Nanobody edits against a thioredoxin domain-containing protein

The target is a thioredoxin domain-containing protein from the Parcubacteria group: MNYKTRQLLKRGGFLVGFGLLIFVIYWTSQSLSKLQDSTSGGLIPKESVATLVEYSDFQCPACGLYYPFVKQLKEEMGDKLAVVYKHFPLRTIHKNADLAARASEAARLQGRFWEMHNMIFEKQKEWSDSDQVLSLMTAYAVSLRIDQDRFLADINSNTARDRIDNDYQEGMRLGVRGTPTFFLNGKKIINPRSYDEFKSIVEQSIRR

The starting nanobody, numbered sequentially rather than by an antibody scheme: EVQLVESGGGLVQAGGSLRLSCVASGITISTNELAWYRQPPGNERDWVATITSTGTYYADSVKGRFTVSRDNAKNTLYLQMNSLEPEDTATYYCWDITYDIWGQGTLVTVSS

The two are predicted to dock like this:
Amino acid sequence: MNYKTRQLLKRGGFLVGFGLLIFVIYWTSQSLSKLQDSTSGGLIPKESVATLVEYSDFQCPACGLYYPFVKQLKEEMGDKLAVVYKHFPLRTIHKNADLAARASEAARLQGRFWEMHNMIFEKQKEWSDSDQVLSLMTAYAVSLRIDQDRFLADINSNTARDRIDNDYQEGMRLGVRGTPTFFLNGKKIINPRSYDEFKSIVEQSIRR
Amino acid sequence: EVQLVESGGGLVQAGGSLRLSCVASGITISTNELAWYRQPPGNERDWVATITSTGTYYADSVKGRFTVSRDNAKNTLYLQMNSLEPEDTATYYCWDITYDIWGQGTLVTVSS
Repeated sequence: MNYKTRQLLKRGGFLVGFGLLIFVIYWTSQSLSKLQDSTSGGLIPKESVATLVEYSDFQCPACGLYYPFVKQLKEEMGDKLAVVYKHFPLRTIHKNADLAARASEAARLQGRFWEMHNMIFEKQKEWSDSDQVLSLMTAYAVSLRIDQDRFLADINSNTARDRIDNDYQEGMRLGVRGTPTFFLNGKKIINPRSYDEFKSIVEQSIRR
Repeated sequence: EVQLVESGGGLVQAGGSLRLSCVASGITISTNELAWYRQPPGNERDWVATITSTGTYYADSVKGRFTVSRDNAKNTLYLQMNSLEPEDTATYYCWDITYDIWGQGTLVTVSS
């Protein structure tokens, strides 16, 4: 093996090693980003400049009206806005609010909180006054590829109950009395009267 | 005065069978969503079985051994428990999910 051939083999090995390193870095970066997106739901990105917290009740008609605004904010703002959903079921006036909250938490245990949250609000008129709410919530979960038997096991789990009760108690301590109640960067806001107003308030909090 | 009253618990040897009943009063359960839960001694309440208008569903630990059913004429939910094991020892509760009402529970003890 002559000197020229040795140099070509050294350069070839170097390029292959460098390419493999870049591929591993790229693949791990993509996997971490996808995992973070699928599991975080409300994770505040490092460069996020605003957090919107909603204390909400799935059976509340007003929460259903604000749902499209919050969904559109999430889509338009991307990583600049963290959206956090907090349970505040008005159990004395909304018979099915607690079961809907438990269904969303059962979905969270399988990594599908936001998909289930969206479907519960989008289908609010279907399930809100139904006598078959568990069957409807189970059908929504199955349509999201949630395992049915795990869902039925988890809907009244301590994990689901404790998360809902902790959110409710937190809301009470912060003076939440009705739904929806919004906090932007820790400050309670007056519920905006339009999407454009909502977006303007959020954009101002991002820009300083 | 809405009540769910469980009965049919007791002491049984491993491999034996029991049928639990949950009799409802003050409500009609005919189309309601209903479940059985159990609480083993010193443990949390665990899901056992659910009956809805679309079917019956079971925890993995009881599949093939337990059967949930209802008799609308008697306003009663049943849990047929076959091939009982010591791990099935628990207080068994019925839950009317539609009305969010629980029974008082009935104790099942399975001896080896």

All structures and outcomes here are computed predictions, and real binding may differ from them.

1. Q: Does T31F+T52F+Y57L raise, lower or preserve binding to the target? A: It lowers predicted binding. In the starting binder, T31 in CDR1 hydrogen bonds through its backbone to target Q132. In CDR2, T52 grazes target L134 and S135, and Y57 rests against target Q148 and L152. The variant cannot be placed reliably, and no single edit can be blamed. The starting design remains the incumbent, the best design so far and the basis for the next round.

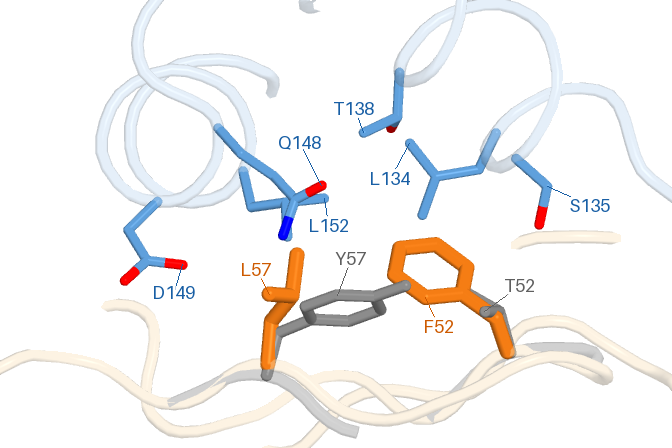
Y57L+T52F overlaid on the earlier pose near target L134, S135, Q148 and L152, with old side chains gray, new ones orange and target residues blue. Dashes in these pictures mark polar contacts in a single prediction; the text goes by what most predictions agree on, which may be fewer bonds.

2. Q: If the incumbent acquires T52S+S53D+T98K, which way does binding move? A: Sharply upward, the prediction says. In CDR3, T98 hydrogen bonds to the backbone of target D131, whereas K98 forms a salt bridge with that loop residue's acidic side chain. In CDR2, D53 keeps the hydrogen bond that S53 makes to target Q132, adding a backbone bond and closer contact. Binder S52, like T52, meets the target only lightly. Framework Y37 gains bonds to target L152 and N156, while binder E44, W47 and Y57 give up some contacts. This round cannot divide the credit, and all three edits carry forward in the new incumbent.

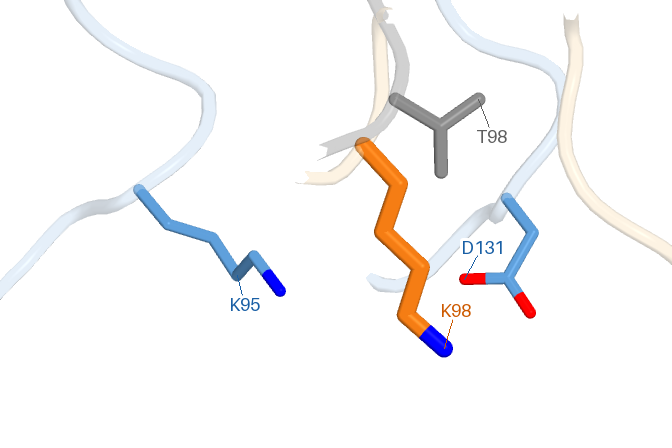
T98K beside target K95 and D131.

3. Q: In which direction does K98N push binding? A: Steeply downward in the model. Binder N98 still lies against target D131 and hydrogen bonds to its backbone and side chain, but the salt bridge is gone. Framework E44 also loses its hold on target N158. Neutral hydrogen bonds seem a poor substitute for a positive charge here.

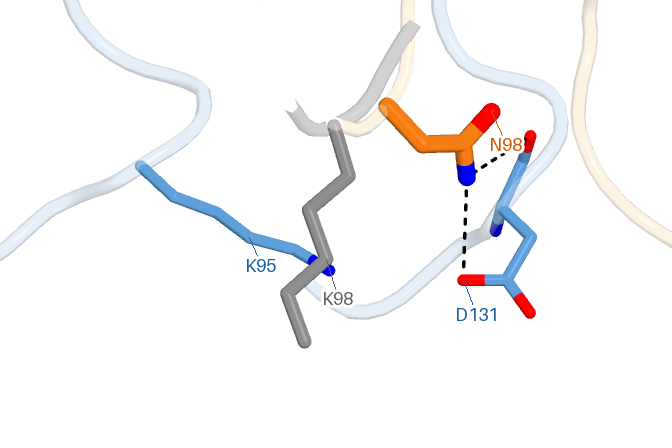
K98N beside target K95 and D131.

4. Q: True or false: D53L+A59H+W95S strengthens binding. A: False; predicted binding gets much weaker. In the incumbent, D53 bonds to target Q132, A59 in CDR2 brushes target D149, and W95 in CDR3 lies across target L99, L134 and N156. The variant has no dependable placement. Serine cannot cover that largely hydrophobic patch as tryptophan does, which may contribute, though the edits are not separated here.

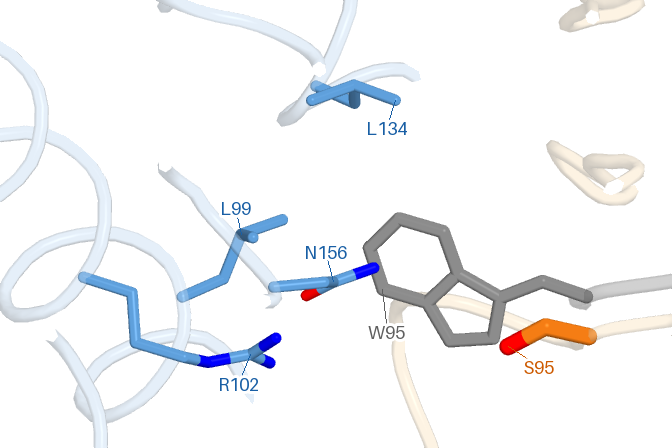
W95S with target L99, R102, L134 and N156.

5. Q: Does S52H help or hurt? A: It is predicted to hurt badly. Binder S52 sits just within reach of target Q132 and S135, and with histidine the model finds no convincing way to dock the nanobody. The ring may crowd the neighbouring contacts with this stretch of the target.

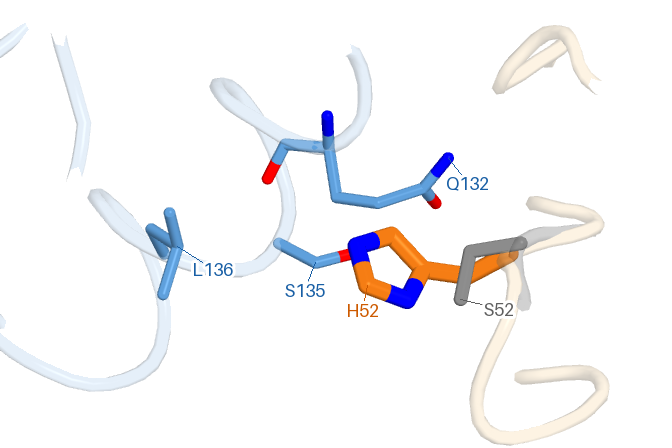
S52H overlaid on the earlier pose, with target Q132, S135 and L136.

6. Q: Does the T50K variant gain or lose affinity? A: It loses a great deal of predicted affinity. T50 in CDR2 only skims target L134, yet the lysine variant has no trustworthy docked position. A long, charged side chain is probably hard to accommodate beside a leucine that binder W95 and I97 already cover.

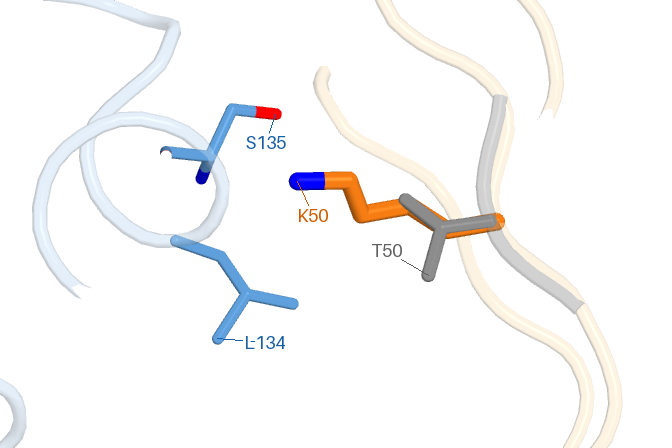
T50K overlaid on the earlier pose, with target L134 and S135.

7. Q: Does S52F+D53S+K98N raise, lower or preserve binding? A: It greatly lowers computed binding. Binder F52 presses against target L134, S135 and T138, where serine makes little contact, and binder W47 and Y57 gain contacts too. However, S53 hardly reaches target Q132, N98 trades the salt bridge for a bond to the backbone of target D131, and binder Y37, E44 and D60 lose interactions. The added nonpolar contact apparently fails to repay those losses.

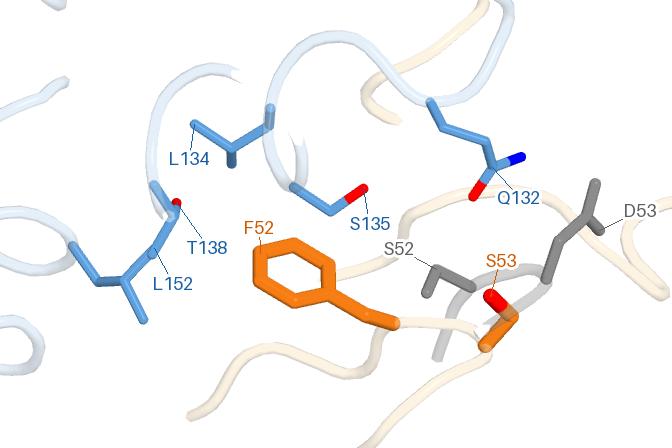
S52F+D53S with target Q132, L134, S135, T138 and L152.

8. Q: Suppose the incumbent takes on D53L+W95F+D100Y; where does binding go? A: Far downward, according to the model, which cannot settle on a complex. Leucine lacks the group with which binder D53 bonds to target Q132, and phenylalanine offers target L99, L134 and N156 a smaller ring than W95. D100 in CDR3 sits near the like-charged target D98 but forms a salt bridge with target R102, and tyrosine removes the charge behind both effects. Any of these could matter.

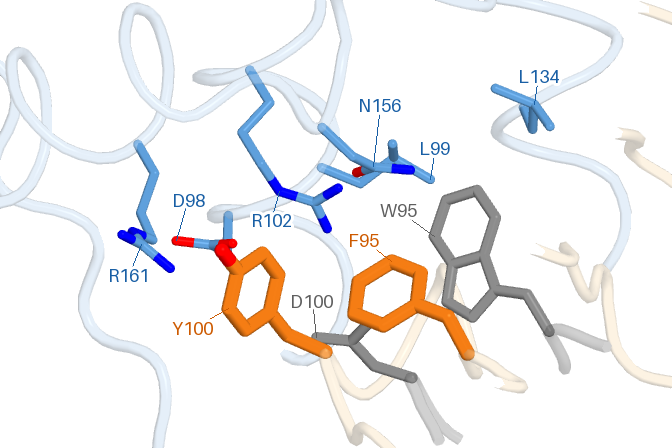
D100Y+W95F with target D98, L99, R102, L134 and N156.

9. Q: Which way does D53E+I97V+D100Y push binding? A: Strongly downward, as modelled. In the incumbent, these positions meet target Q132, L134 and R102 respectively. In the variant the nanobody shifts, and none of the new side chains keeps a consistent contact. Binder E44 leaves target N158, and binder W95 leaves target L99. Two of the edits are chemically mild, but this round cannot show that either is harmless.

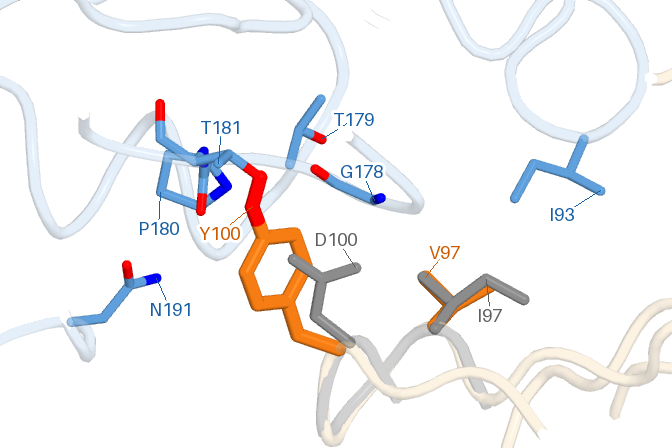
D100Y+I97V with the old binder overlaid on the new pose, near target I93, G178, T179, P180, T181 and N191.

10. Q: True or false: S52E strengthens binding. A: False; binding is expected to be far weaker. The light contact of binder S52 with target Q132 and S135 gives way to an uncertain placement. Glutamate and histidine differ in charge but both fare poorly here, which suggests that size is part of the problem.

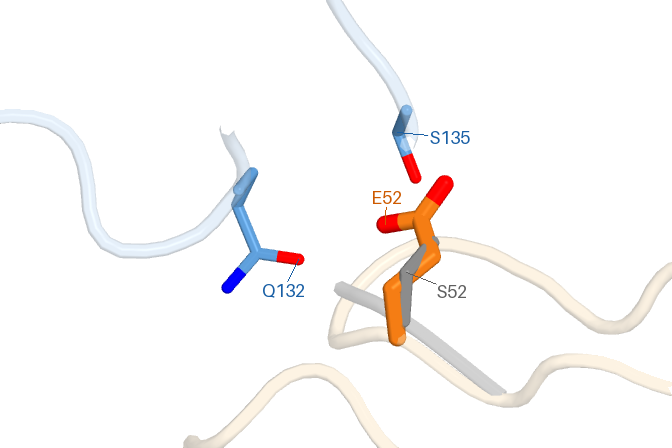
S52E overlaid on the earlier pose, with target Q132 and S135.

11. Q: Does K98M help or hurt? A: It hurts predicted binding severely. Methionine has much of lysine's length but cannot form the salt bridge with target D131, and no reliable complex emerges. Together with K98N, this points to charge as the valuable feature of binder K98.

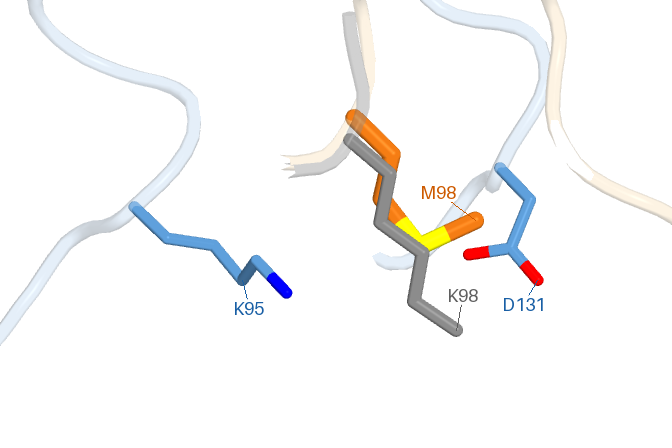
K98M overlaid on the earlier pose, with target K95 and D131.

12. Q: Does the D53L variant gain or lose affinity? A: It loses predicted affinity, though less drastically than the combinations containing this edit. Binder L53 keeps the backbone hydrogen bond and close contact with target Q132, but not the side-chain bond. Binder W95 also loses contact with target L134. Aspartate probably suits the position because it can accept a hydrogen bond from glutamine's amide.

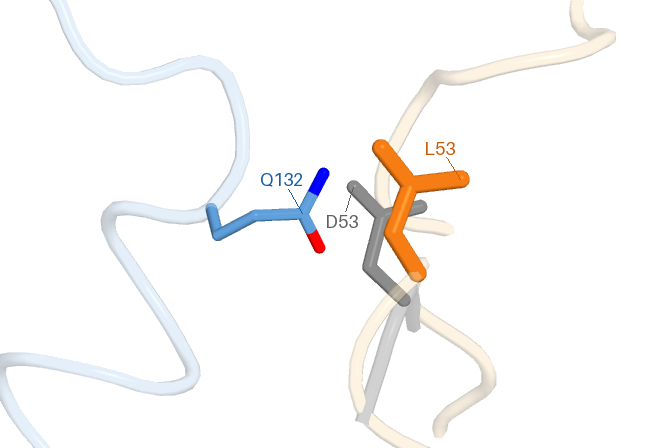
D53L beside target Q132.

13. Q: Does T31V+D53S+K98I raise, lower or preserve binding? A: It lowers modelled binding by a wide margin. The incumbent holds target Q132 through T31 and D53, and target D131 through K98, so all three edits face the same loop. The variant's position is unresolved. Losing the lysine's charge fits earlier rounds as an explanation, but the other edits may share the blame.

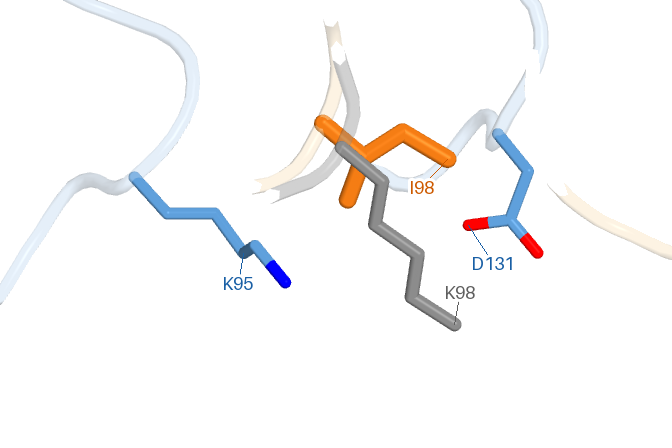
K98I overlaid on the earlier pose, with target K95 and D131.

14. Q: If the incumbent acquires A59Y, which way does binding move? A: A long way downward, by prediction. Binder A59 scarcely reaches target D149, while Y59 settles against it, and no other contact changes. The contacts do not explain this loss.

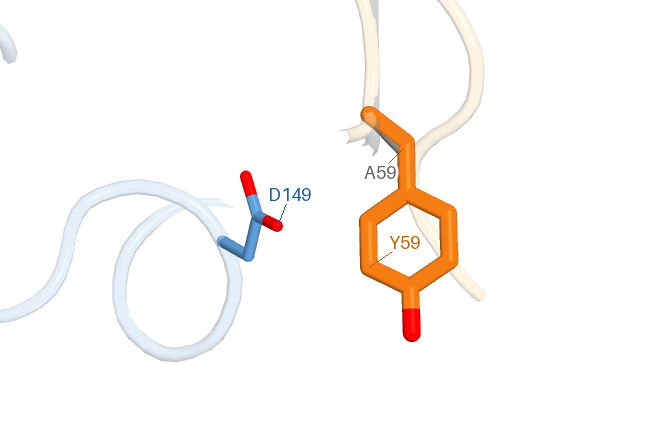
A59Y beside target D149.

15. Q: In which direction does T31G push binding? A: Upward, in the model. Binder G31 makes the same backbone hydrogen bond to target Q132 as T31, so the contacts do not account for the gain. Glycine permits backbone angles that threonine disfavors and might let CDR1 sit more comfortably. T31G carries forward, joining T52S+S53D+T98K in the new incumbent.

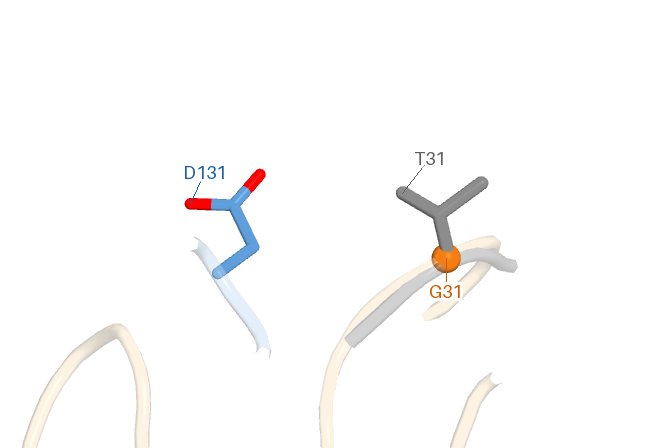
T31G near target D131.

16. Q: True or false: S52D+Y58D+D100T strengthens binding. A: False; computed binding is much weaker. In the present incumbent, S52 hydrogen bonds to target S135, Y58 in CDR2 grazes target Q148, and D100 lies near target D98, now without its bridge to target R102. The variant cannot be docked with confidence. Threonine should ease the repulsion from target D98, but any benefit seems outweighed by other effects of these edits.

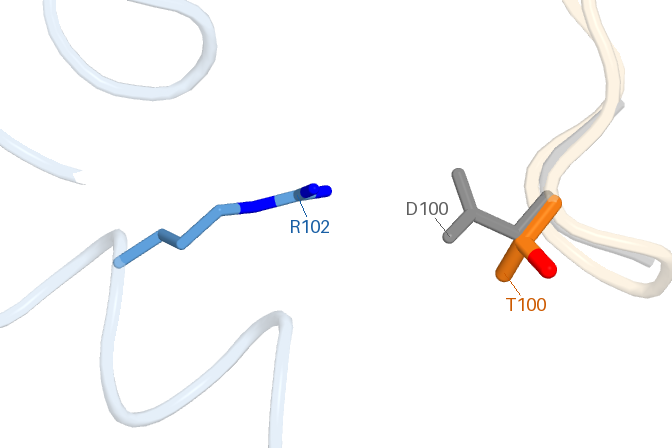
D100T overlaid on the earlier pose, with target R102.

17. Q: Does D100P help or hurt? A: It is expected to hurt greatly. The edit removes the like-charge pairing of binder D100 with target D98, yet leaves the model unsure where the nanobody sits. Proline restricts the backbone and lacks an amide hydrogen, so it may distort CDR3, which also carries W95, I97 and K98.

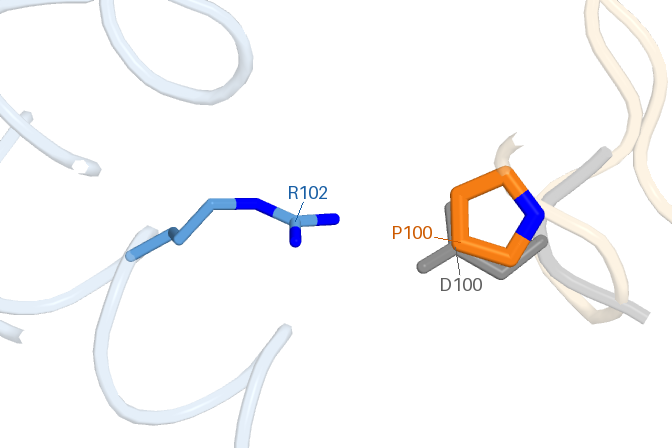
D100P near target R102.

18. Q: Does the E33Q variant gain or lose affinity? A: It suffers a large loss of predicted affinity. E33 in CDR1 nestles against target Q132, L134 and S135, hydrogen bonding to the target backbone at V133, L134 and S135 and to the S135 side chain. These bonded residues begin a helix, where exposed backbone NH groups generally favor a negative charge. Glutamine has nearly the same shape but yields no credible complex, suggesting that the charge matters.

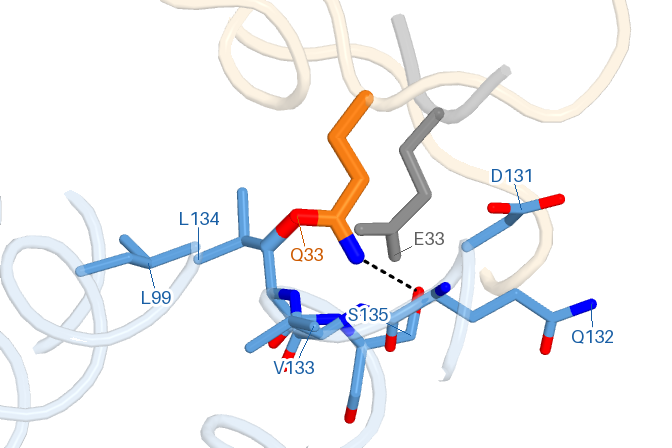
E33Q with target L99, D131, Q132, V133, L134 and S135.

The best design overall carries T31G+T52S+S53D+T98K. Its interface is modelled with confidence, and it is predicted to bind far better than the start.

Its sequence is: EVQLVESGGGLVQAGGSLRLSCVASGITISGNELAWYRQPPGNERDWVATISDTGTYYADSVKGRFTVSRDNAKNTLYLQMNSLEPEDTATYYCWDIKYDIWGQGTLVTVSS

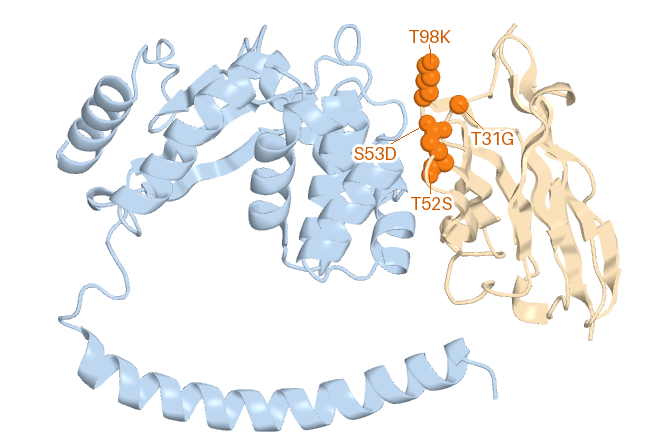
The whole final complex, with the target pale blue, the binder pale orange and the side chains that differ from the start as orange spheres.

The predictions favor a binder that grips the target from D131 to S135 with well-placed charges. Binder position 33 calls for glutamate at the start of the target helix, and position 98 for a positive side chain such as lysine opposite target D131. Neutral replacements are very costly at both. Target Q132 is best served by aspartate at binder position 53 and by the backbone of position 31, where glycine outperforms threonine. Binder position 52 does best in designs with a small serine beside target S135.

The favored design also covers target L99, L134 and N156 with the broad ring of W95, helped at L134 by the hydrophobic binder I97. Framework aromatics Y37, W47 and W102 lie along target D149, L152 and N156, and framework E44 bonds to the backbone of target N158. None of these binder residues is edited alone, so their individual importance is less certain.

The predictions argue against larger side chains at binder position 52, lysine at 50, tyrosine at 59 and proline at 100. On this target, a position that makes little contact is not necessarily free to grow, and added contact need not improve predicted binding.